A tryptophan on a helix is the most distinctive residue of this site on an actinomycete cyclomaltodextrinase, with other aromatic and charged side chains around it. The binder was a 65-residue miniprotein. All structures and effects on binding here were computed, and none was measured.

Target sequence: MAWIDHAIFWHVYPLGFAGVDIRGEQEKGDGLTRLRSSLDYLIALGCNGLLLGPIFASQTHGYDTIDHLRIDPRLGTEEDFDALVADCQEKGIALVLDGVFSHVAEGFVRPELIGEGVFEGHGDLKRLRHEDPACQAYVAEVMRYWLDRGASGWRLDAAYSVSNEFWAKVLPPVREAHPDAWILGEVIHGDYPAIVEESGMDSVTQYELWKACWSALHDANFFELEWSVRRHMEFLEHFIPNTFVGNHDVTRIASKVGQDKAVLAAVLLLTMPGIPSIYYGDELGMEGVKEERMGGDDAVRPSWTEPGESSVLGVWKSLIALRRQHSWLVNATVETLELENERYCYRVQQRGGQDFLEVELSLFDAPTAIIRNAQQEVIWQR

Starting binder: MSLYPDLPPVEDPEELAAWIKKNFGLPDDTEISPEQLKAFYDVLNGDEPYDPTKEDEFSVSKLKR

Co-folded model of the target and the binder:
Amino acid sequence: MAWIDHAIFWHVYPLGFAGVDIRGEQEKGDGLTRLRSSLDYLIALGCNGLLLGPIFASQTHGYDTIDHLRIDPRLGTEEDFDALVADCQEKGIALVLDGVFSHVAEGFVRPELIGEGVFEGHGDLKRLRHEDPACQAYVAEVMRYWLDRGASGWRLDAAYSVSNEFWAKVLPPVREAHPDAWILGEVIHGDYPAIVEESGMDSVTQYELWKACWSALHDANFFELEWSVRRHMEFLEHFIPNTFVGNHDVTRIASKVGQDKAVLAAVLLLTMPGIPSIYYGDELGMEGVKEERMGGDDAVRPSWTEPGESSVLGVWKSLIALRRQHSWLVNATVETLELENERYCYRVQQRGGQDFLEVELSLFDAPTAIIRNAQQEVIWQR
Amino acid sequence: MSLYPDLPPVEDPEELAAWIKKNFGLPDDTEISPEQLKAFYDVLNGDEPYDPTKEDEFSVSKLKR
Repeated sequence: MAWIDHAIFWHVYPLGFAGVDIRGEQEKGDGLTRLRSSLDYLIALGCNGLLLGPIFASQTHGYDTIDHLRIDPRLGTEEDFDALVADCQEKGIALVLDGVFSHVAEGFVRPELIGEGVFEGHGDLKRLRHEDPACQAYVAEVMRYWLDRGASGWRLDAAYSVSNEFWAKVLPPVREAHPDAWILGEVIHGDYPAIVEESGMDSVTQYELWKACWSALHDANFFELEWSVRRHMEFLEHFIPNTFVGNHDVTRIASKVGQDKAVLAAVLLLTMPGIPSIYYGDELGMEGVKEERMGGDDAVRPSWTEPGESSVLGVWKSLIALRRQHSWLVNATVETLELENERYCYRVQQRGGQDFLEVELSLFDAPTAIIRNAQQEVIWQR
Repeated sequence: MSLYPDLPPVEDPEELAAWIKKNFGLPDDTEISPEQLKAFYDVLNGDEPYDPTKEDEFSVSKLKR
């Protein structure tokens, strides 16, 4: 089994986590050192992966890259990155970086690699010259450089906005150097299996399941969720998707569906097949609403203060522990046992084995969830 | 391509609408416009990809509105 088959990621947006004023004058900071101080919390939560948002020099929010080969001074130095890697290796934490290769800021240090056009109408986000072999070689060089320094994989930002042919040229030399690296593409919609096959990525962000999860809970209709689970089962015949109930680009799950229903989203996330990621603060029941304006993401990218114990944190810890005790969940098959508007019962079955879990989600009266093992014993409920 | 081998053809809108309501847990009196019916069919039949960020393309929750 590959290391990724056991991964449970804590997903962090570093500039927010560190409390950086992303639109103010840039000052040297200690964001990577603050991340290091939270690695024991990551382990105590039950995760073994750190999925990072951007850490490279950028104009403001990190997705407007100036230099892919320079650590953002607001987060620290290259030596601080090496220290983070060393701590992650010591603690058994896989480190996945965020690569913004669709577009760059105007002040990008390699202006000869800037192509024509802008990203999604944003005049400050200049598209790279993806058809140029020099651009392709540059991106492969960046990816290898940080993997050589100890990263375990890459999240490819806006992968959907760059052709599969570009990735098919960039990724082979990266894989030759790093055959065990995990390459996750940010993909919103489309033919996920075809994208994975044609690009050479390992996985994509499963936004279909994310949407169906919050929508089913919000509107009390599990049929859409069950439909998305059937599609998810079809995707699993080709690759293992990255699953989540929130990230740095969306309204927090607790704001979407309320605190009680967010627990059911956590049950779904941690019992479904896939590579789960948990967006920092969702395990604490944090609320935040994304708005469609400049600065509209700020509410879902807050500064971090390490928490004390809470009932919400206890729920997440217990579900993560349950998932770690059932490592076959990563590629389990899912069978619908009961389906109503306000009740969804499913079995997650070990492939090639006899083990399974049966999960009941109910919205009658109050949101509840029950997980039973193969002996029909209740091993988790709330 | 299609997860539903018994999906009625789009050329039979009454049967397709009834099928959708039954298979997605919607009340019998739910109104589905011709545009919604076509959009649902295209996604269900595998002719168009589902876009989870666009609530007006395919969303069971929106049919109750």

## Round 1: position 24

The first mutation put isoleucine in place of the binder's Phe24, whose ring lay against the target's Phe223 and Trp227, the helical tryptophan, while its backbone hydrogen-bonded to Asn221. The result was predicted to be a far looser binder than the parent sequence, and was dropped. It could not be placed reliably on the target. Presumably a branched side chain could not replace a flat ring among those aromatics.

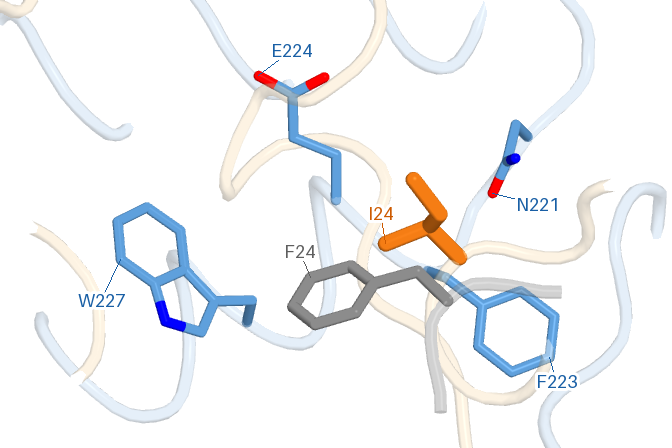
Isoleucine in place of Phe24 near the target's Asn221, Phe223 and Trp227, with the old side chain gray, the new one orange and target residues blue. Dashes in these pictures mark polar contacts in a single prediction; only those that persist from model to model count as bonds in the text.

## Round 2: position 58

Next came arginine in place of the binder's Phe58, another ring resting on the target's Trp227. Benchmarked against the parent sequence, the variant ranked lower for predicted binding. Its position was uncertain too, and a flexible, charged side chain was probably a poor substitute on the indole.

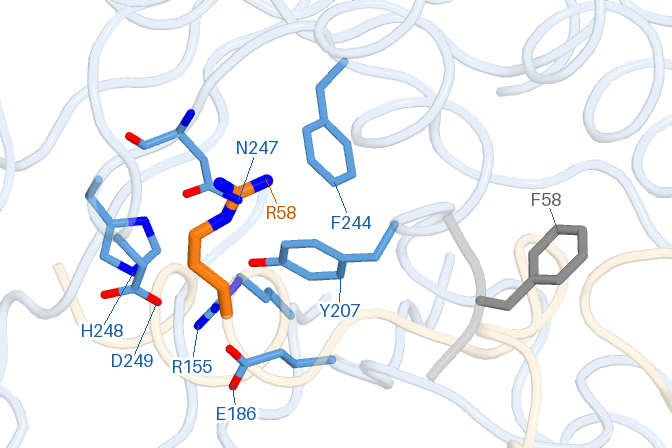
Arginine in place of Phe58, overlaid on the earlier pose, with target residues including Tyr207, His248 and Asp249.

## Round 3: positions 24 and 26

Threonine in place of Phe24 came with isoleucine in place of Leu26, a binder loop residue that grazed the target's Asn221. Together they reduced predicted binding and were discarded. No dependable binding mode emerged. Loss of the ring would fit round 1, though the two mutations could not be separated.

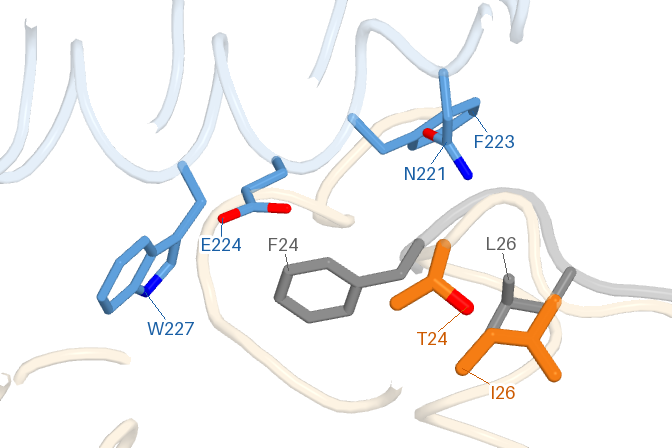
Threonine in place of Phe24 and isoleucine in place of Leu26, near the target's Asn221, Phe223 and Trp227.

## Round 4: positions 23 and 49

The binder received arginine in place of Asn23, which brushed the target's Phe223, and aspartate in place of Pro49, which sat against its Gly190. The short version: binding was predicted to improve, and this became the parent sequence.

Arg23 formed a salt bridge with the target's Glu226 and lay along Trp227. Asp49 hydrogen-bonded to the target's His189 and the Gly190 backbone. These bonds plausibly outweighed the like charges nearby, the target's Arg230 and Glu208 respectively, but neither mutation could claim the gain alone.

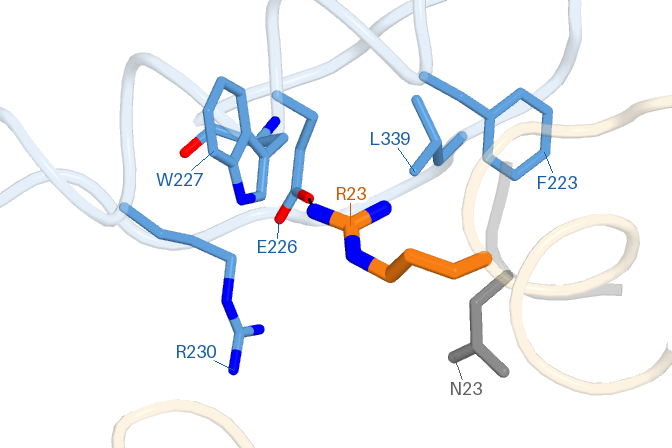
Arginine in place of Asn23, with the target's Phe223, Glu226, Trp227 and Arg230.

## Round 5: position 50

Aspartate went in place of the binder's Tyr50, which touched the target's Glu208 and Trp227. Predicted affinity decreased sharply, and the parent sequence stood. The variant found no convincing placement. It had lost an aromatic partner for the tryptophan and probably brought a carboxylate close to the glutamate.

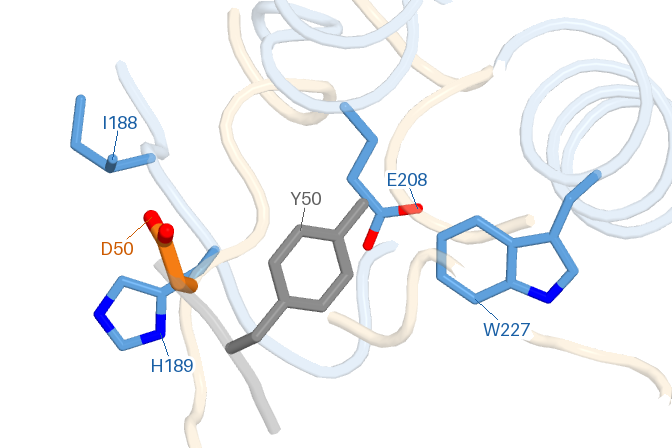
Aspartate in place of Tyr50, near the target's His189, Glu208 and Trp227.

## Round 6: positions 58 and 64

Isoleucine in place of Phe58 was paired with threonine in place of the binder's Lys64, which touched the target's Asn221 and hydrogen-bonded to its Asp219 backbone. Introduced together, they compromised predicted affinity and were not kept. Neither new side chain held a lasting contact, and the binder's Asp49 let go of the target's His189. Either shortened side chain might have been responsible.

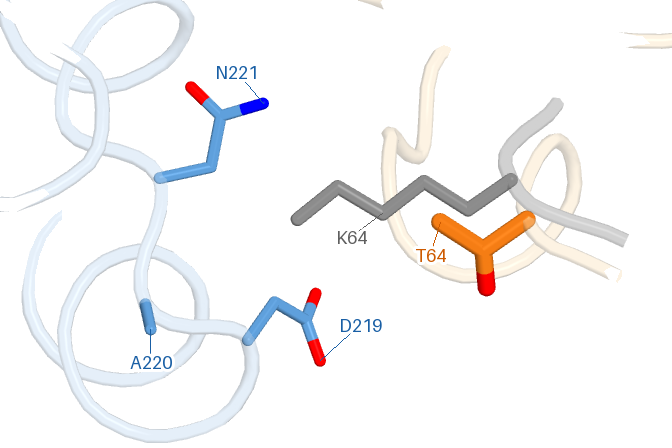
Threonine in place of Lys64, with the target's Asp219, Ala220 and Asn221.

## Round 7: position 58

Histidine in place of Phe58 offered the target's Trp227 a smaller, more polar ring. This was modelled as a looser binder than the parent sequence. His58 left the tryptophan and only skimmed the target's Glu224, while Asp49 again lost its hydrogen bond to His189. Aromaticity alone was apparently not enough.

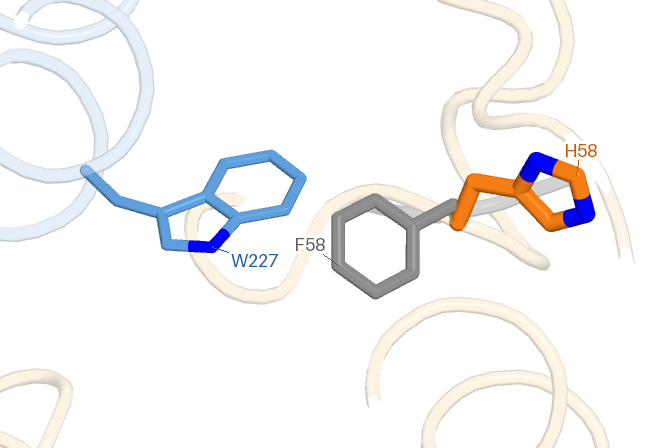
Histidine in place of Phe58, beside the target's Trp227.

## Round 8: position 58

Isoleucine in place of Phe58, the ring on the target's Trp227, was then tried alone. It ranked below the parent sequence for predicted binding. Ile58 did reach the tryptophan, but the binder's Asp49 and Pro52 lost contact with the target's His189 and Ile188, respectively. Round 6 therefore need not have failed because of Thr64.

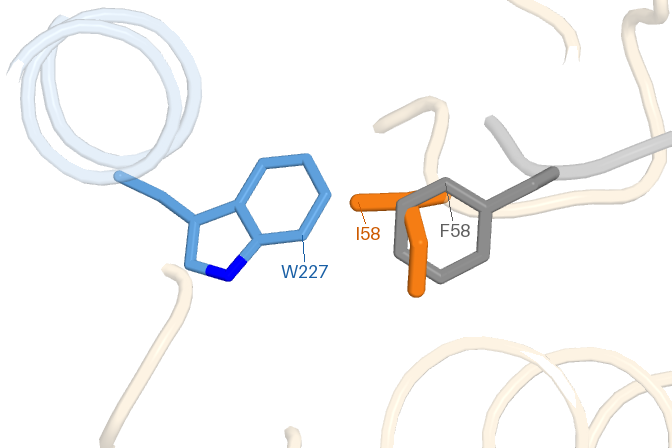
Isoleucine in place of Phe58, beside the target's Trp227.

## Round 9: position 58

Leucine in place of Phe58 supplied another aliphatic shape opposite the target's Trp227. It reduced predicted binding, so phenylalanine stayed. Leu58 made only glancing contact with the target's Lys211 and Glu224, and the Asp49 bond to His189 disappeared once more. Taken together, the substitutions suggested that a broad, nonpolar ring here helped seat the whole binder loop.

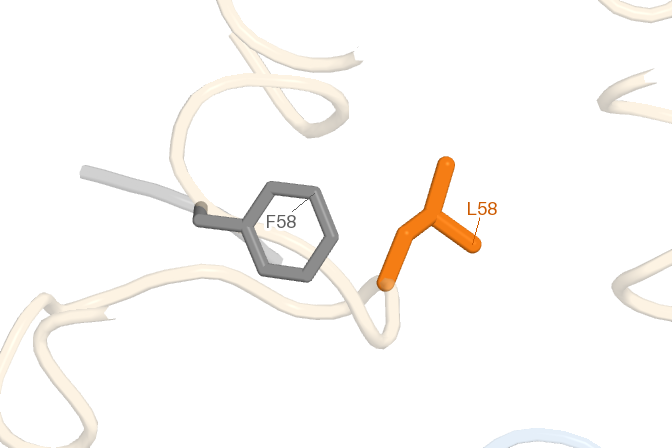
Leucine in place of Phe58, with no target residue close enough to be drawn.

## Round 10: position 39

Isoleucine went in place of Ala39, in the binder's second helix, which had no persistent contact with the target. The prediction was for better binding, and the mutation was carried forward. Ile39 made no lasting contact either, but the binder's Phe24 regained a contact with the target's Phe223 lost in round 4, and its Val60 gained a backbone hydrogen bond to Glu224. Firmer packing within the binder was one possible cause.

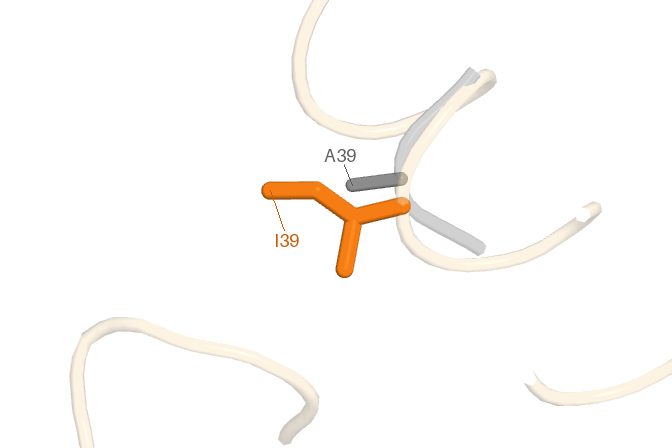
Isoleucine in place of Ala39, with no target residue close enough to be drawn.

## Round 11: position 3

Glutamate went in place of the binder's Leu3, which lay by the target's Arg230, Arg231 and Glu234. Predicted affinity increased, giving a new parent sequence. The contacts did not explain this, since Glu3 formed no salt bridge and sat near the like-charged Glu234. An acid might simply have suited the neighboring arginines at longer range.

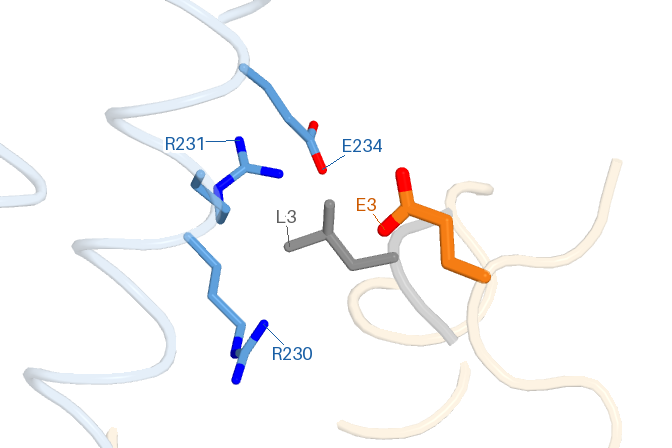
Glutamate in place of Leu3, with the target's Arg230, Arg231 and Glu234.

## Round 12: positions 27 and 41

Aspartate in place of Pro27 came with histidine in place of Tyr41, both binder positions lacking regular contact with the target. The pair improved predicted affinity and was retained. Neither new residue engaged the target. The binder's Ser61 gained hydrogen bonds to the target's Glu224, while Arg23 came off Trp227. Any benefit was presumably indirect and could not be assigned to either mutation.

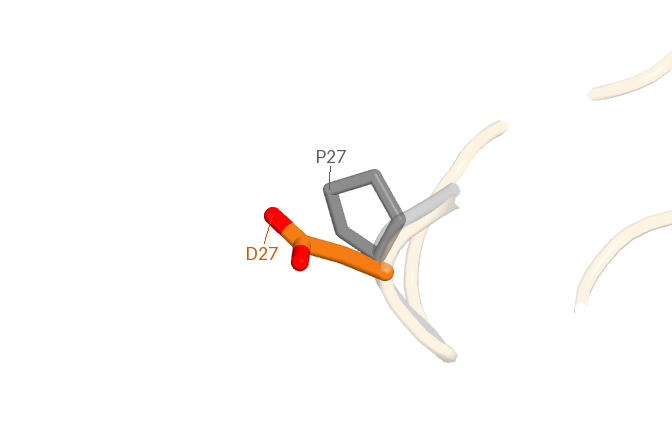
Aspartate in place of Pro27, with no target residue close enough to be drawn.

## Round 13: positions 50 and 55

Lysine in place of the binder's Tyr50, which touched the target's Glu208 and Trp227, came with alanine in place of Glu55, which rested on the target's Trp214. The result was predicted to be a far looser binder and was rejected. It could not be positioned with confidence. As with aspartate, losing the tyrosine ring was a likely cause, although Ala55 may have contributed.

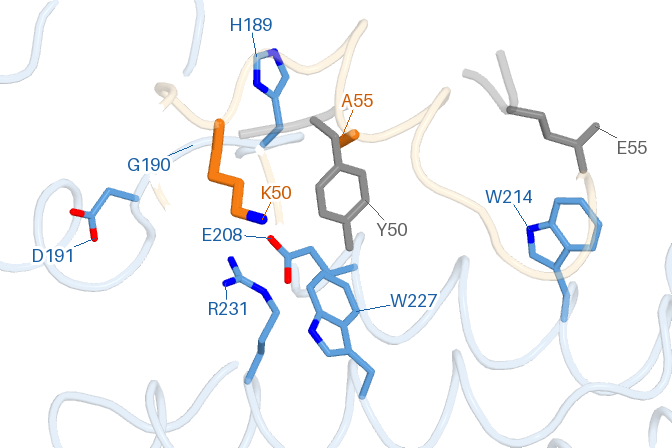
Lysine in place of Tyr50 and alanine in place of Glu55, with the target's Glu208, Trp214 and Trp227.

## What the target wanted

The round 12 design was the best overall, with a confidently modelled interface and far better predicted binding than the start. It carried Glu3, Arg23, Asp27, Ile39, His41 and Asp49.

Final binder: MSEYPDLPPVEDPEELAAWIKKRFGLDDDTEISPEQLKIFHDVLNGDEDYDPTKEDEFSVSKLKR

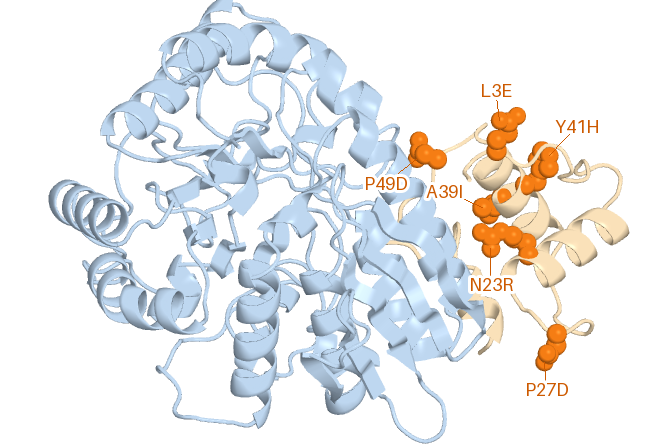
The final complex, with the target pale blue, the binder pale orange and side chains that differ from the start as orange spheres.

The predictions favored surrounding the target's Trp227 with the binder's Phe24, Tyr50 and Phe58, supported by Tyr4, Val43 and Leu44. Around that core, they favored Arg23 opposite the target's Glu226 together with Asp49 at its His189. The binder's Pro52 nestled against the target's Ile188 and Tyr207, while its Ser59, Ser61 and Arg65 made polar bonds to the target's Lys211, Glu224 and Asp219, although these binder positions were never varied.

The change to avoid was replacing the rings at 24, 50 or 58, since every variant that did so was predicted to bind worse. There was more room at the edge of the interface and away from it, where the predictions favored Glu3, Ile39, and Asp27 with His41.